The target was a cupin type-1 domain-containing protein from Halobacteria, or possibly one domain of it: MATFSTPAIGGADGQAYRFLDTLAYVRVPGTATDGRLSVVDLRMREGHTTPMHVHEDADEAFHVLEGELTAHRPDGTNTVTAGESVVLPRGEPHAVVVESQARAVVSTTPAGFDEFVTAVGEPTDDETVPTEPPSEAAIGRVEELGPEHGISIRGPPPRP

The starting design was a 73-residue minibinder: SLEFARETRAKVRELAANGEDALAFMIEVFEGIGELIRKKGPNGKMKIPHEMFMELLEILEEAIEEKRRREAQ

Backbone model:
């Protein structure tokens, strides 16, 4: 039984990306909204983590459809489950820790994260959620490409 | 509930039928949801029912497709 669907996307043909240790789809590319909004659908394994990082130019909203994740911010943490949403404002450090296999739709205003996903990620025909942590090569691409996409790494994941 | 999504879909279809910018309207809806969560949700978190959110996303995609159709004359 499939618990995740391949989305229809406006102006793109539903290409899956392996983005670090996530399966990602660009549902609404920034080119479709004059750069004002992008929407990325992420499927994430239990244990997926991000470093503490900042999106310098865009606010991020995680809309959790399945599973559970914790958003870590300097002033506290929020556990976010299916049917809940959290906003992670630009300029403020945050990290995400996935507590159980999750699907979240990430909207950003303005767009840009969509281009980061496709620049760092690798197109794939394998639509299964990755089960292993990201490769060193993928981490290297984030470190290399993050700054030009407004992503600044500020510290290690809150949990290894 | 789904009532907000139904009203939103009706507005998008009205705007599109009048040749007006339904996509700009939907972008503003998504911007407004983000601002609402930030202002009224404890620690920037809020309950957004799954069905309502998915309906809004479908409506956004509809508005994008309608705009693409008009531009692909």
């Amino acid at each position: 039984m499939a618990t995740f669907s391949t989305p229809a996307i406006g102006g793109a043909d539903g290409q899956a990306y392996r983005f670090l240790d996530t399966l990602a789809y660009v549902r609404v590319p920034g080119t479709a909204t004059d750069g004002r909004l992008s929407v990325v659908d992420l499927r994430m394994r239990e244990g997926h983590t991000t470093p503490m990082h900042v999106h310098e130019d865009a606010d991020e909203a995680f809309h959790v459809l399945e599973g559970e994740l914790t958003a870590h911010r300097p002033d506290g943490t929020n556990t976010v489950t299916a049917g809940e949403s959290v906003v992670l404002p630009r300029g403020e450090p945050h990290a995400v820790v996935v507590e159980s296999q999750a699907r979240a739709v990430v909207s950003t205003t303005p767009a840009g994260f969509d281009e980061f996903v496709t620049a760092v990620g690798e197109p794939t025909d394998d639509e299964t959620v990755p089960t292993e942590p990201p490769s060193e090569a993928a981490i290297g691409r984030v470190e290399e490409l993050g700054p030009e996409h407004g992503i600044s790494i500020r510290g290690p994941p809150p949990r290894p | 509930s789904l009532e907000f999504a139904r009203e939103t879909r009706a507005k998008v279809r009205e705007l599109a039928a009048n040749g007006e910018d339904a996509l700009a309207f939907m972008i503003e809806v998504f911007e407004g949801i983000g601002e609402l969560i930030r202002k009224k949700g404890p620690n920037g978190k809020m309950k957004i029912p799954h069905e309502m959110f998915m309906e809004l996303l479908e409506i956004l995609e509809e508005a994008i497709e309608e705009k693409r159709r008009r531009e692909a004359q």

The site lay mostly on the target's strands, where side chains such as V39, L65, V87 and V105 offered a nonpolar surface, with R27, R36 and E84 supplying charge. The binder set its second and third helices against it, and the loop between them ran alongside target residues G83 to V87. All structures and binding changes here were computed predictions, not measurements. Each design was built on the best so far, which I'll call the reference, and compared with it.

We begin in the binder's loop with M46W. The methionine made a backbone hydrogen bond with target S85. With M46W, the prediction was that the binder might well bind less avidly. Tryptophan kept that bond and added no contact, so the interface offered no clear explanation for the loss.

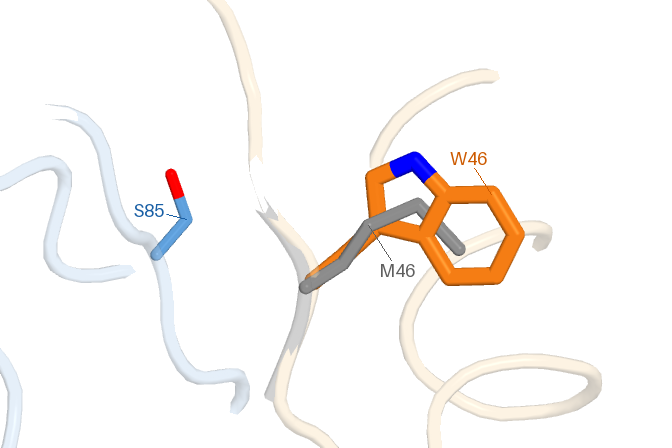
M46W beside target S85, with the old side chain gray, the new one orange and the target's residues blue. The close-ups each come from a single predicted structure, whose polar contacts are dashed; the discussion ignores those that don't recur across predictions.

Two residues along came I48Q. The isoleucine bonded to target G83 backbone to backbone and rested its side chain on S85. Relative to the reference, I48Q seemed to disfavor complex formation in the model. Glutamine kept the G83 bond but lost the S85 contact, and binder G44 lost its backbone bond to target V87. Despite gains elsewhere, a polar side chain probably seated the loop less well.

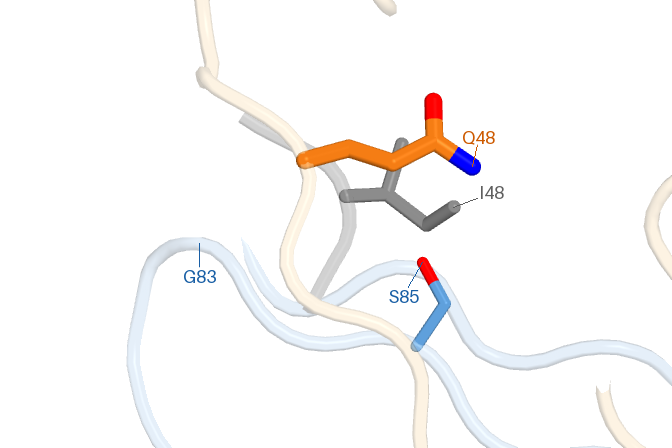
I48Q with target G83 and S85.

On the second helix, I27F replaced an isoleucine lying against target T33 and R36. Predicted binding after I27F was far worse than that of the reference. The ring still met R36 but traded T33 for L37, suggesting that it was too bulky to sit where isoleucine had.

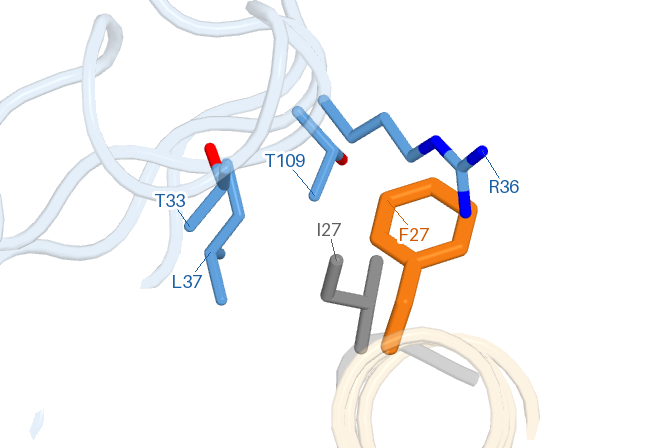
I27F among target T33, R36, L37 and T109.

I48P returned to the isoleucine that held target G83 and S85. When binding to the target was computed, this variant bound far less strongly than the reference. Proline only grazed both residues. It has no backbone NH to donate and restricts the chain's shape, which likely cost it the G83 bond.

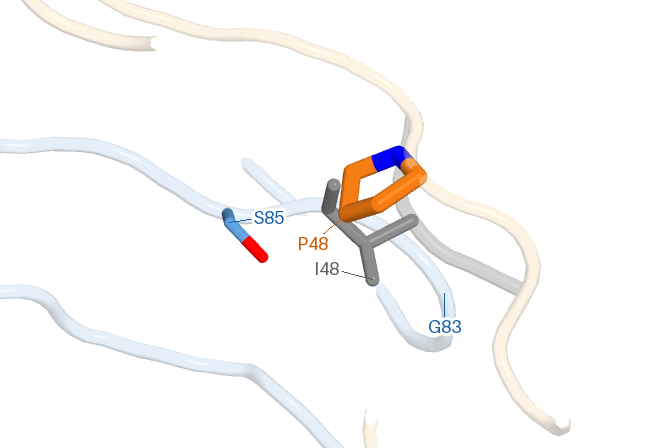
I48P with target G83 and S85.

The next design combined I27K, R38N and K45L. Binder I27 lay against target T33 and R36, while R38 brushed V87 and P89. Binder K45 touched target N78, V80 and E84, forming a salt bridge with E84 and a hydrogen bond to the T79 backbone. With all three, the modelled complex seemed much more loosely bound. Leucine kept only its E84 packing, and asparagine made little contact. The new lysine sat by target R36, whose salt bridge to binder E31 gave way to one with D21. Lost polar bonds and neighboring positive charges were both plausible causes, but neither was isolated.

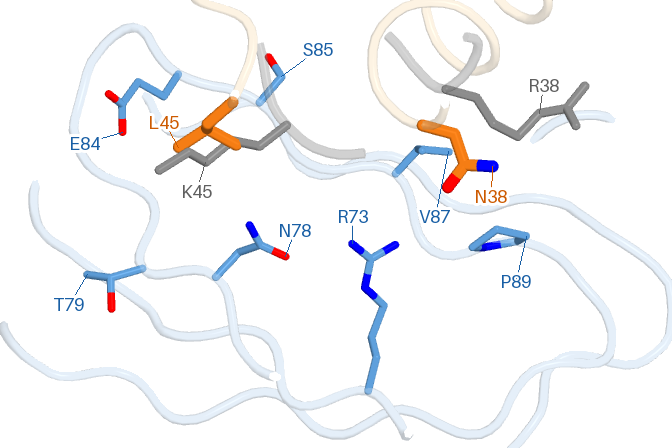
K45L and R38N near target R73, N78, T79, E84, V87 and P89.

On the third helix, M54L changed a methionine resting on target L65. With M54L, the binder was expected to bind about as avidly as before, and the reference stayed. Leucine scarcely reached L65, so that contact probably contributed little.

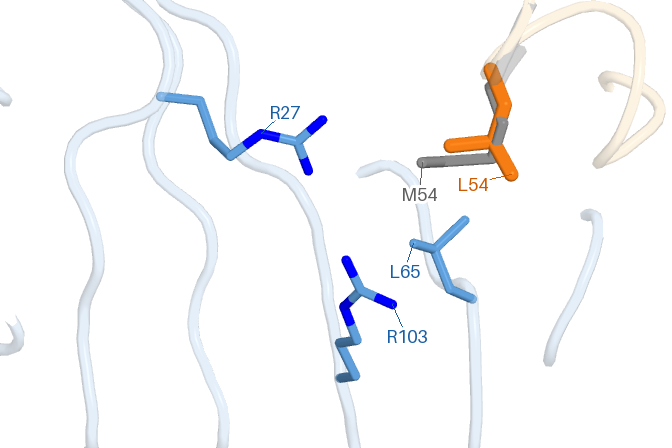
M54L near target R27, L65 and R103.

Then came I27H, G44L and I48N together. The original residues supplied, respectively, packing against target T33 and R36, a backbone bond to V87, and the hold on G83 and S85. Relative to the reference, this set was predicted to disfavor complex formation strongly. The binder shifted, leaving histidine against R36 alone, leucine skimming S85 and asparagine without a stable partner. Losing backbone bonds at both loop positions could have loosened it, though the mutations could not be judged separately.

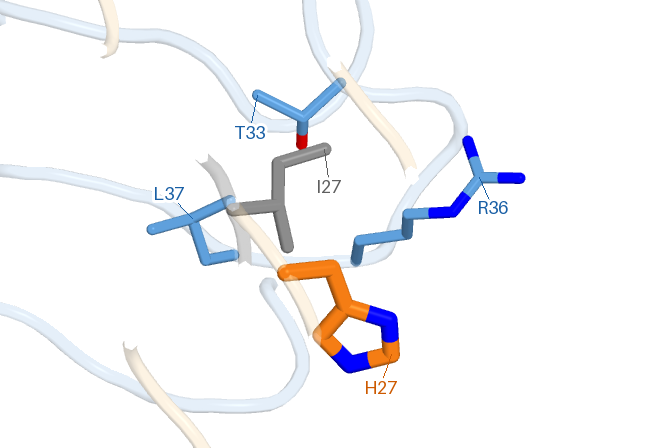
I27H with target T33, R36 and L37.

Another design joined I27L, K45I and L60E. Binder I27 met target T33 and R36, K45 engaged the stretch from N78 to E84, and L60 leaned on target L37. Computed binding after these mutations was far worse than that of the reference. The model could not place the binder reliably, so there were no new contacts to interpret. Removing the lysine's salt bridge and putting an acid by a nonpolar surface were possible causes.

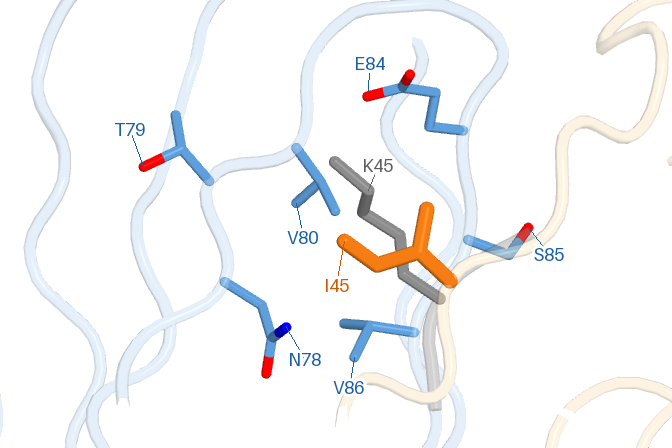
K45I with target N78, T79, V80, E84, S85 and V86.

L57F altered a third-helix leucine that sat against target R27 and V39. This variant was predicted to bind less strongly than the reference. Phenylalanine reached target I9, V39 and V105 but left R27, which also lost its salt bridge with binder E61. The larger ring apparently disturbed the local fit.

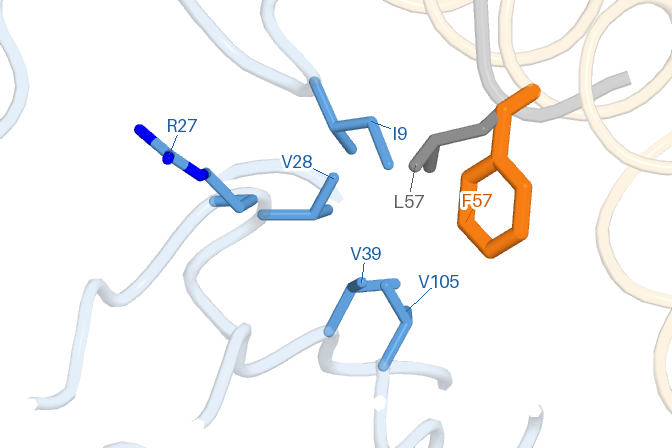
L57F among target I9, R27, V28, V39 and V105.

G44S, K45A and I64M arrived together. Binder G44 bonded to the backbone of target V87, K45 bonded to T79 and E84, and I64 lay on V28 and A32. With these mutations, the modelled complex seemed more loosely bound. Methionine preserved the contacts of isoleucine, whereas serine and alanine made only glancing ones. That pointed toward the loop, without singling out either mutation.

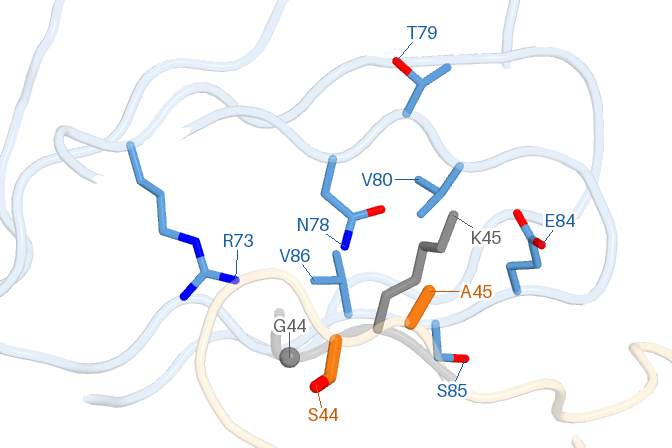
K45A and G44S near target N78, T79, V80, E84, S85 and V86.

N43G removed a loop side chain at a position whose backbone bonded to target R73 and N78. With N43G, the model suggested that the binder might well bind more avidly, and this became the reference. Glycine kept the N78 bond but not the one to R73. Binder P42 now met target D75, and I37 reached S85 and V86, although G44 lost its bond to V87. Glycine's backbone freedom may have let the loop settle more comfortably.

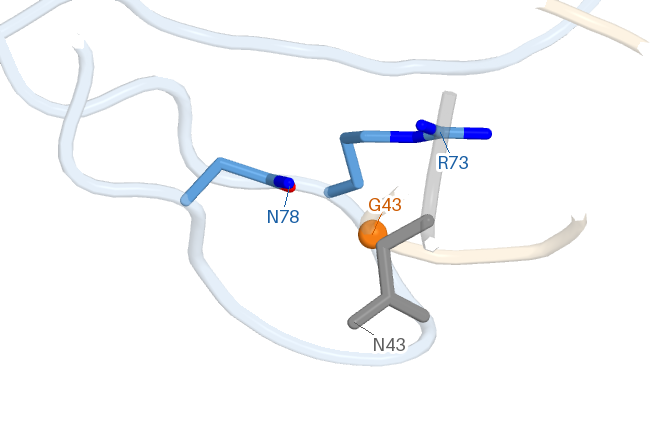
N43G with target R73 and N78.

On that background, L57W replaced the leucine against target R27 and V39. Relative to the new reference, L57W seemed to disfavor complex formation heavily in the prediction. Tryptophan kept both contacts and added V105, but binder F30 came away from target L37, and other contacts rearranged as far off as the loop. As with phenylalanine, extra bulk here probably compromised the fit elsewhere.

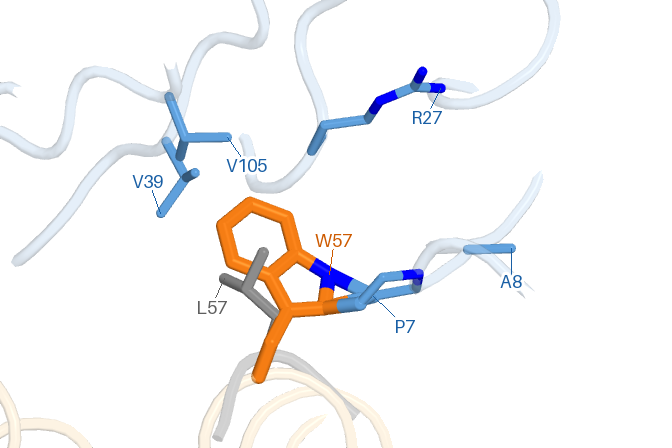
L57W among target P7, A8, R27, V39 and V105.

G34I added a side chain to the second helix, where glycine had hardly reached target V87. Predicted binding after G34I was better than that of the reference, and the mutation was carried forward. Isoleucine lay against target S107 and T109, though some other contacts from this helix were lost. It probably filled space that glycine left empty, and it may also have steadied the helix.

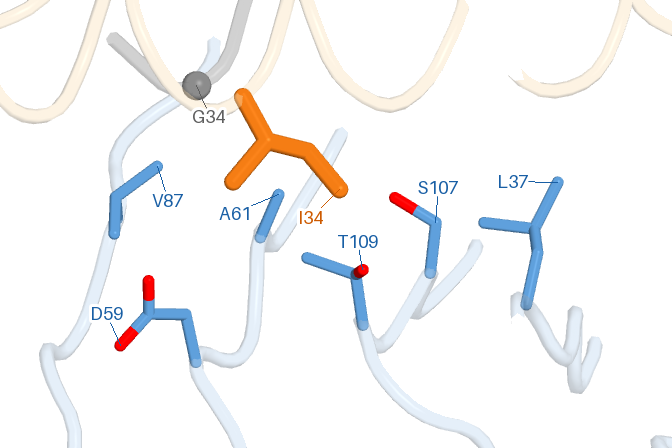
G34I among target L37, D59, A61, V87, S107 and T109.

E58K reversed the charge of a third-helix residue with no lasting target contact. In the calculation, this variant bound about as strongly as the reference, and it was not kept. Lysine found no steady partner either, which likely explained why the charge mattered so little.

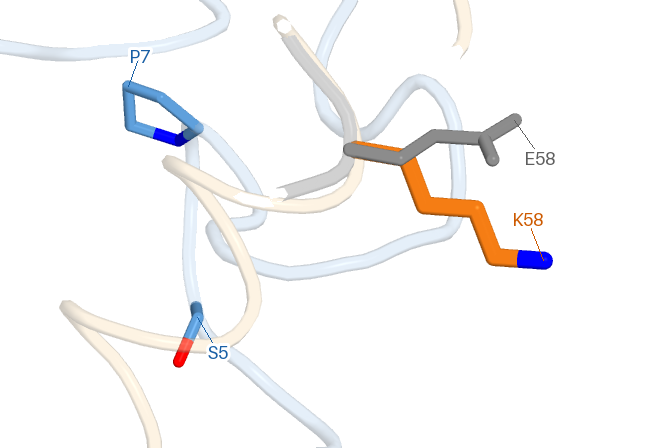
E58K near target S5 and P7.

The following design combined M26I, E28D and H50N. Binder M26 had no consistent target contact, E28 just brushed target R36, and H50 rested on L65. With these three, the predicted complex seemed more tightly bound, and it became the reference. I26 stayed clear of the target, while D28 formed a salt bridge with R36. N50 kept the L65 contact and hydrogen-bonded to target H63 and the backbones of L65 and G83. The shorter polar side chains may have suited those partners better, but no single mutation could take the credit.

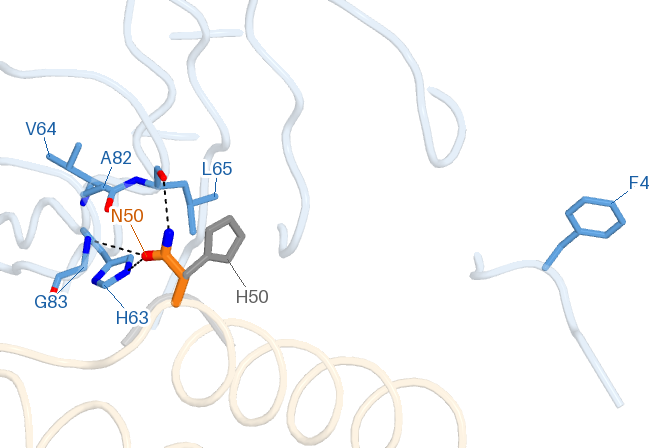
H50N with target H63, V64, L65, A82 and G83.

L60K changed a third-helix leucine that now lay against target V28. With L60K, the binder was expected to bind far less avidly. Lysine touched both V28 and L37 of the target, but gained no salt bridge. Holding a charge against those nonpolar residues probably cost more than the packing returned.

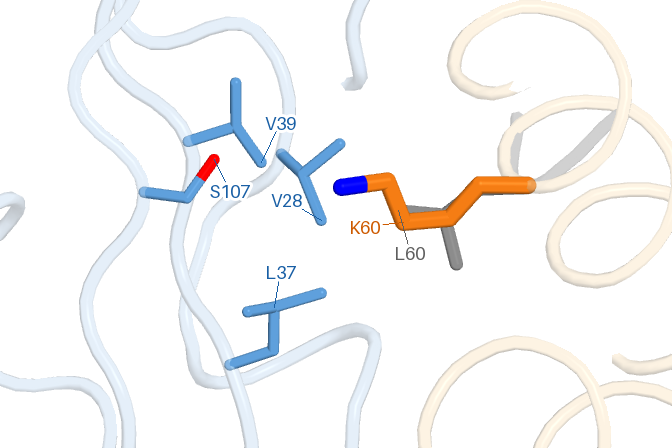
L60K among target V28, L37, V39 and S107.

L60A shortened that same leucine beside target V28. Relative to the reference, L60A seemed to leave predicted complex formation about unchanged, and leucine was retained. Alanine made only faint contact with V28. Taken with the lysine result, this suggested that avoiding charge mattered more here than filling space.

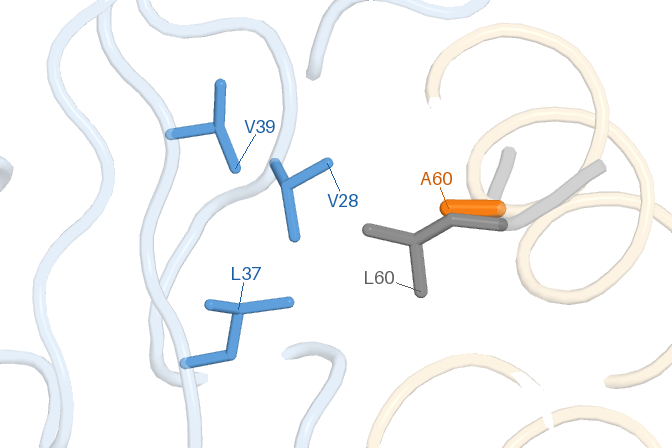
L60A with target V28, L37 and V39.

The best design overall carried M26I, E28D, G34I, N43G and H50N, and was predicted to bind far better than the start: SLEFARETRAKVRELAANGEDALAFIIDVFEGIIELIRKKGPGGKMKIPNEMFMELLEILEEAIEEKRRREAQ

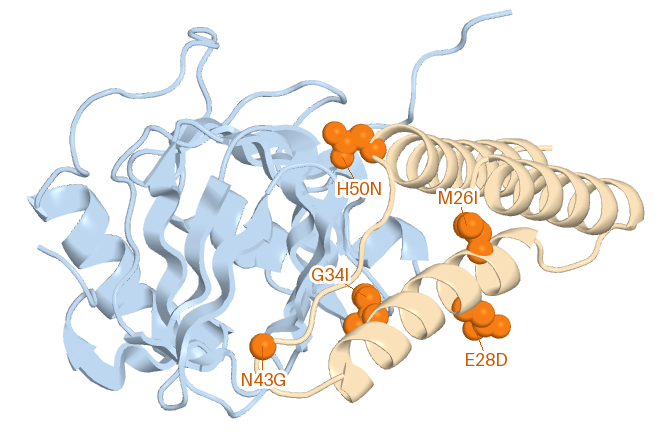
The whole final complex, with the target pale blue, the binder pale orange and the side chains that differ from the start as orange spheres.

So what did this target want? The predictions favored aliphatic side chains of moderate size at the interface: binder I27 against target T33 and R36, I34 against A61, V87 and T109, and L57 against R27 and V39. Binder F30, I37, F53 and I64 completed the nonpolar face, though they were not tested individually.

In the binder's loop, the predictions favored glycine at 43 and isoleucine at 48, with backbone bonds from M46 and I48 to target S85 and G83. The best design also kept K45 paired with target E84, placed the acids D28 and E31 by target R36, and used N50 to bond with target H63 and nearby backbone. The evidence for K45, D28 and N50 came from combined mutations.

The binder tolerated leucine at 54, lysine at 58 and alanine at 60 in the model. What the predictions argued against was aromatic bulk at 27, 46 or 57, glutamine or proline at 48, and a positive charge at 60.